Researcher: A phenylalanine on a strand of our target, a DUF2158 domain-containing protein from Paracoccaceae, lies against two helices of an 81-residue minibinder.

The target is: MSNATGISVGDVVRLKSGGPAMTVESVISGDVVTCIWFSEERKFNTFFVTSTLTTATAEAVDDKDKRTMP

The starting binder is: SSPVAQRYKRIMRRLRRKIIARGVDSPEDLKLFEKNENAVVIIADQDPNPDKEQLLMGVALNYAREKQRAVLEAVREELAQ

Modeller: That residue is Phe47, followed along the target strand by Phe48 and Val49. Every structure and outcome here is computed, with no experimental check. We compare each candidate with the template, the best design so far.

Researcher: What does L61Q do in the binder's third helix?

Modeller: It is predicted to bind far worse. Leu61 rests against the target's Trp37 and Phe48, and with glutamine the binder has no reliable placement. A polar amide probably suits those aromatic rings poorly.

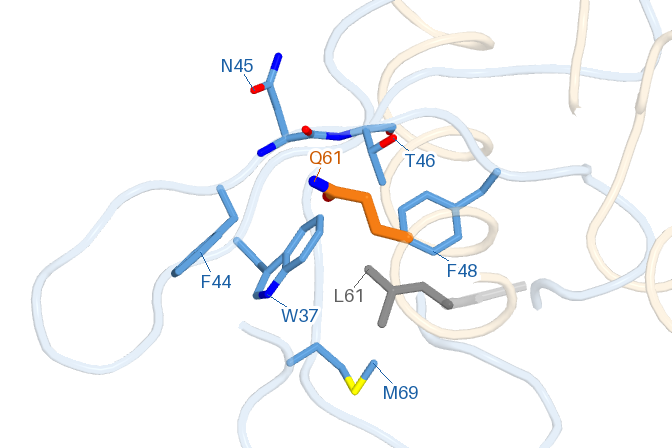
L61Q is overlaid on the template's pose near Trp37 and Phe48, with the old side chain gray, the new one orange and target residues blue. Throughout, dashed lines are the polar contacts of just the one model drawn; the text counts only contacts that most of the models share.

Researcher: And N36K/R69K, in the second and fourth helices?

Modeller: The calculation strongly disfavors the pair. Binder Asn36 touches target Phe47, while binder Arg69 has no lasting partner. The new complex is uncertain, and neither mutation can be blamed alone.

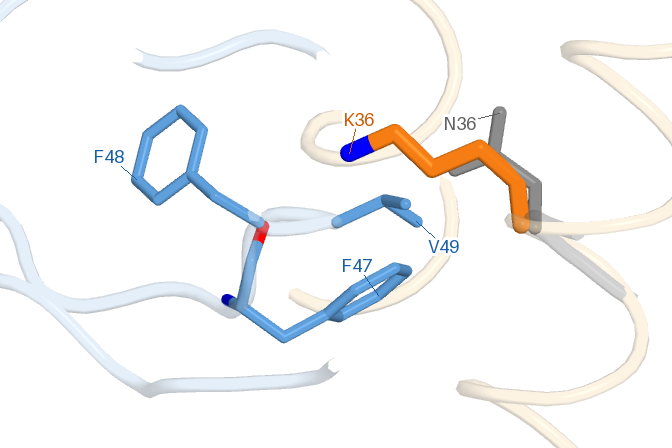
N36K is shown with target Phe47, Phe48 and Val49.

Researcher: What about V75I, in the fourth helix?

Modeller: It is expected to reduce affinity. Binder Val75 makes no consistent contact with the target and the variant cannot be placed dependably, so contacts don't explain this.

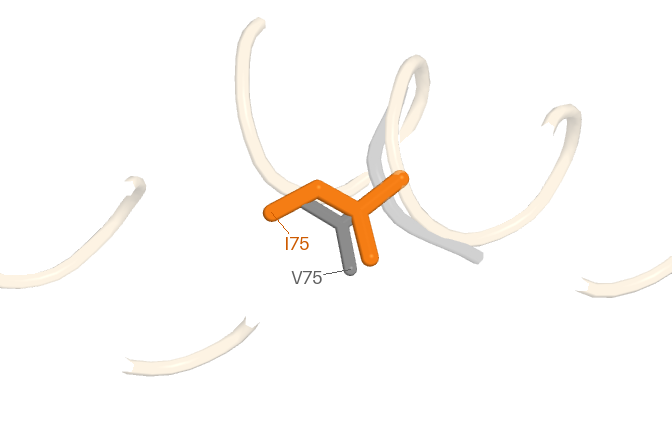
V75I is shown with no target residue close enough to draw.

Researcher: How does A39M/V40I fare in the second helix?

Modeller: It is predicted to bind much more weakly. Both original residues lie against target Phe47, and Ala39 also meets target Val32. The larger side chains may crowd this patch, though their arrangement is unresolved.

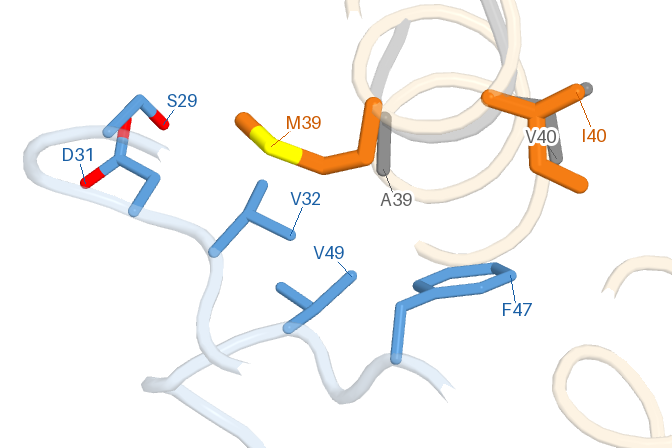
A39M/V40I is overlaid on the template's pose near target Val32 and Phe47.

Researcher: And A39Y alone?

Modeller: That is predicted to be harmful. No trustworthy pose emerges, but the space alanine fills beside target Val32 and Phe47 is plausibly too small for a ring.

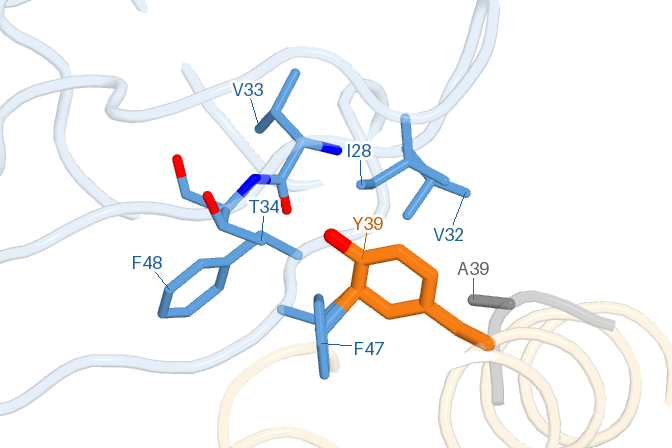
A39Y is shown with target Ile28, Val32 and Phe47.

Researcher: What happens with K35R, in the same helix?

Modeller: The candidate is predicted to bind worse. Binder Lys35 lies along target Val49 and hydrogen-bonds to Ser51. Arginine leaves the docking uncertain, which suggests that keeping the positive charge is not enough.

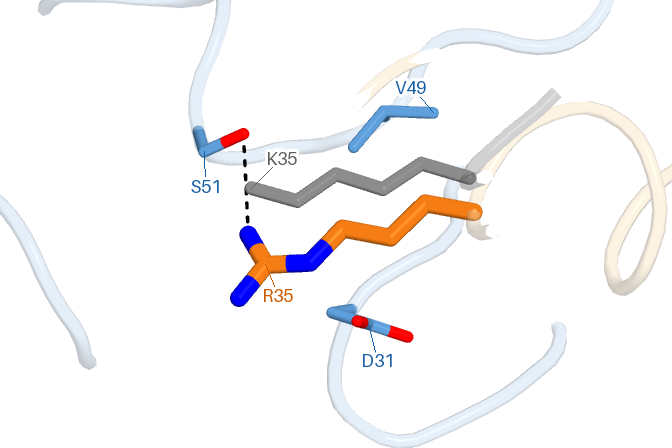
K35R is shown with target Asp31, Val49 and Ser51.

Researcher: What about L61A/Q68R, in the third and fourth helices?

Modeller: This is predicted to bind far more tightly and becomes the template. Ala61 keeps target Phe48 but gives up Trp37. Gln68 only grazes target Leu15, whereas Arg68 reaches target Met69. Binder Asn36 and Val59 lose their packing against Phe47, and binder Gln54 loses a backbone hydrogen bond to target Thr46. The smaller alanine may let the helices settle differently, but the credit belongs to the pair.

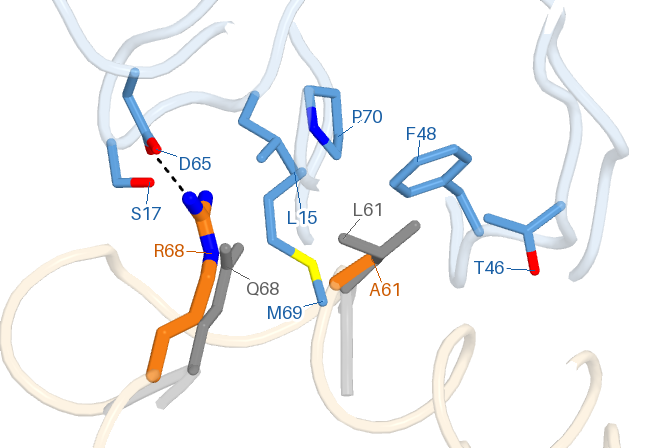
L61A/Q68R is shown with target Leu15, Phe48 and Met69.

Researcher: And A64P, in the loop between those helices?

Modeller: It is expected to enhance affinity, and it carries forward. Alanine just brushes target Ser17, while proline rests against it. Proline's ring also restricts the backbone, which may steady the loop.

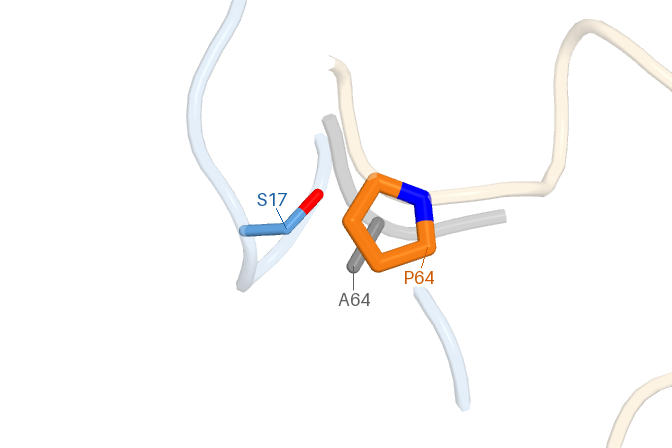
A64P is shown with target Ser17.

Researcher: What does A61Y do on this template?

Modeller: It is strongly disfavored by the calculation. Here binder Ala61 contacts target Phe48 and Met69, whereas tyrosine meets Trp37, Thr46, Phe48 and Pro70. Binder Asn36 and Gln54 regain contacts, but Lys35 loses its bond to target Ser51 and Pro64 leaves target Ser17. The bulky ring seems to shift the binder at a cost elsewhere.

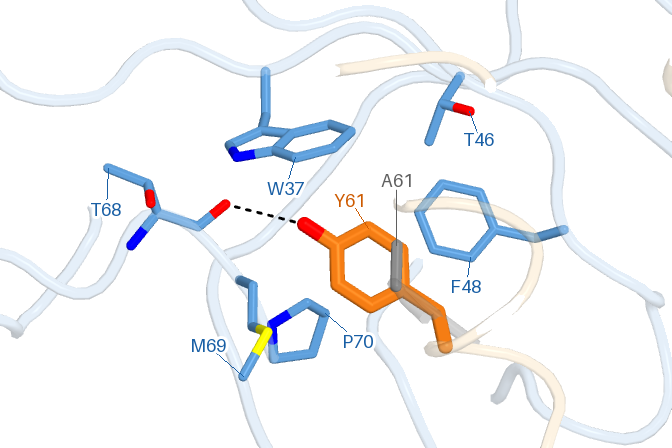
A61Y is shown with target Trp37, Thr46, Phe48 and Pro70.

Researcher: And A61N?

Modeller: Binding is predicted to be far worse. Asparagine keeps target Phe48 and trades Met69 for Thr46, while binder Gln54 and Val59 pick up contacts. As with glutamine, the likely cost is a polar amide against a nonpolar surface.

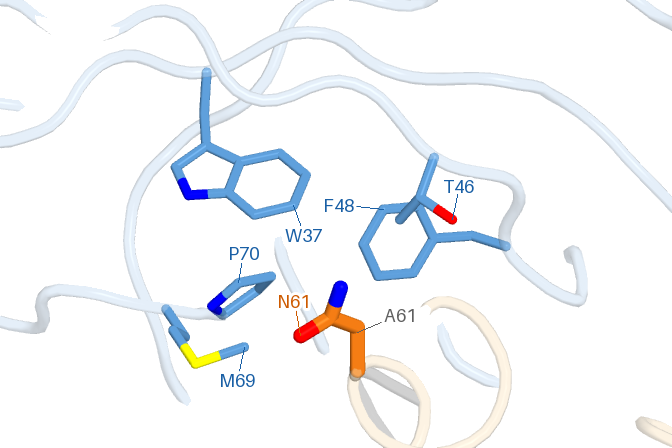
A61N is shown with target Thr46, Phe48 and Met69.

Researcher: How about N62I/R68W, in the third and fourth helices?

Modeller: Together they are expected to reduce affinity sharply. Binder Asn62 hydrogen-bonds to the backbone of target Phe47 and Val49 and leans on Phe48, while Arg68 only skims target Leu15 and Met69 in this template. The variant has no dependable pose. Isoleucine's side chain cannot make those bonds, a plausible cause, though tryptophan may contribute.

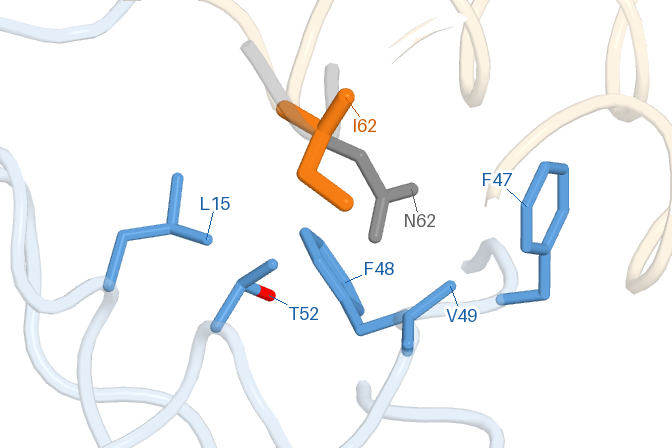
N62I is shown with target Phe47, Phe48 and Val49.

Researcher: What comes of K35M/R65A, in the second and fourth helices?

Modeller: The pair is predicted to be harmless but no improvement, so the template stays. Methionine keeps the contact with target Val49 without the bond to Ser51. Binder Arg65's salt bridge to target Asp65 disappears, and binder Val59 gains contact with Phe47. Those polar links appear dispensable, or their loss is offset.

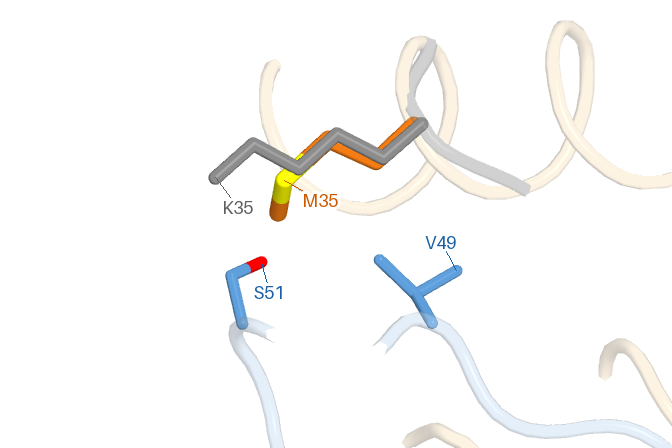
K35M is shown with target Val49 and Ser51.

Researcher: And A39L/N62S?

Modeller: That candidate is predicted to bind much more weakly, and its placement is unclear. Leucine may crowd target Val32 and Phe47, and serine may be too short for asparagine's bonds to the target backbone. The effects cannot be separated.

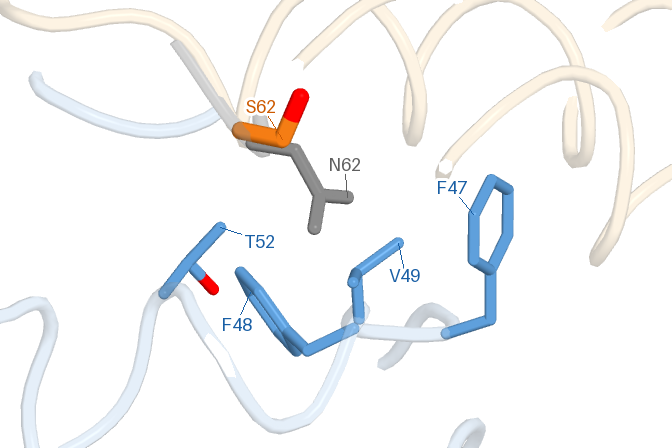
N62S is overlaid on the template's pose near target Phe47, Phe48 and Val49.

Researcher: What about V59I/A61L, in the third helix?

Modeller: It is predicted to be very harmful. In the template, Val59 hardly reaches target Phe47, and Ala61 sits against Phe48 and Met69. The variant gives no convincing complex. The result fits a preference for a small residue at 61, although V59I could also matter.

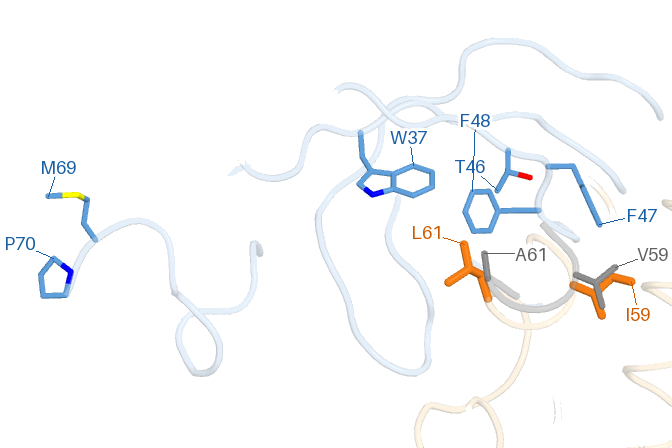
V59I/A61L is shown with target Trp37, Phe47, Phe48 and Met69.

Researcher: What does N36L do in the second helix?

Modeller: It is predicted to bind better and becomes the template. Asparagine makes only glancing contact with target Phe47 and Val49, whereas leucine nestles against both. A hydrocarbon side chain probably matches that nonpolar patch better.

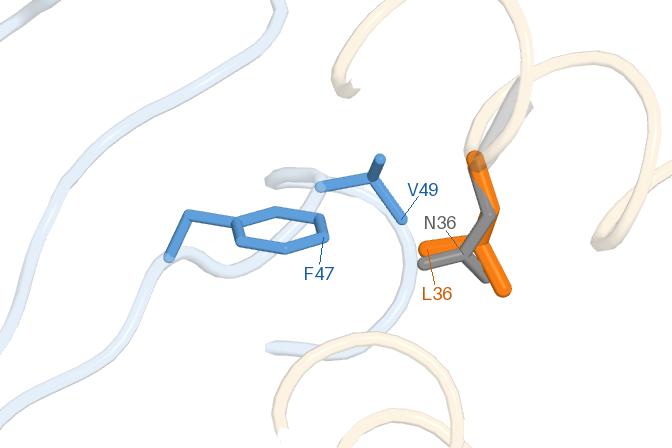
N36L is shown with target Phe47 and Val49.

Researcher: And V41I, further along that helix?

Modeller: Predicted binding is about the same, so it is not kept. Neither side chain engages the target consistently, although binder Leu36 loses its contact with target Phe47.

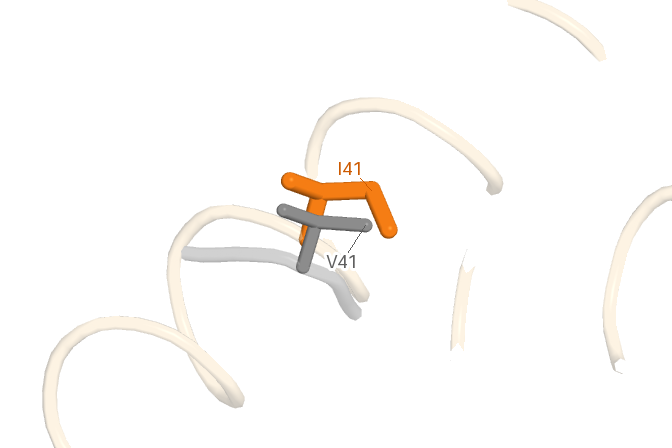
V41I is shown with no target residue near enough to draw.

Researcher: Which design is best overall?

Modeller: The one carrying N36L/L61A/A64P/Q68R, which is predicted to bind far better than the start, with a confidently modelled interface.

Its sequence is: SSPVAQRYKRIMRRLRRKIIARGVDSPEDLKLFEKLENAVVIIADQDPNPDKEQLLMGVAANYPREKRRAVLEAVREELAQ

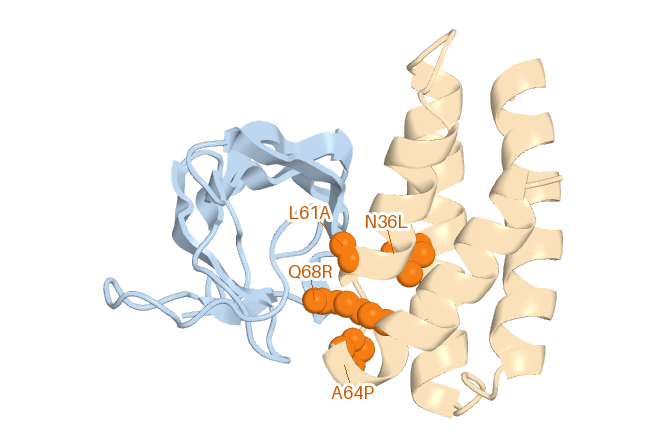
The final complex shows the target in pale blue and the binder in pale orange, with side chains that differ from the start as orange spheres.

Researcher: So what does this target want from a binder?

Modeller: The predictions favor a nonpolar surface around target Phe47, supplied by binder Leu36, Ala39, Val40, Ile43 and Leu55. They favor a small, nonpolar Ala61 against target Phe48, beside an Asn62 that hydrogen-bonds to the target's backbone, though Asn62 is only ever changed alongside another residue. Binder Pro64 suits the loop facing target Ser17. Binder Arg68 ends up bonded to the backbone of target Pro70, but its own contribution is not isolated. At binder position 35, lysine covers target Val49, and methionine appears tolerated when paired with R65A.

The calculation disfavors arginine at 35, bulk at 39, large or polar side chains at 61, and pairs of mutations that remove Asn62.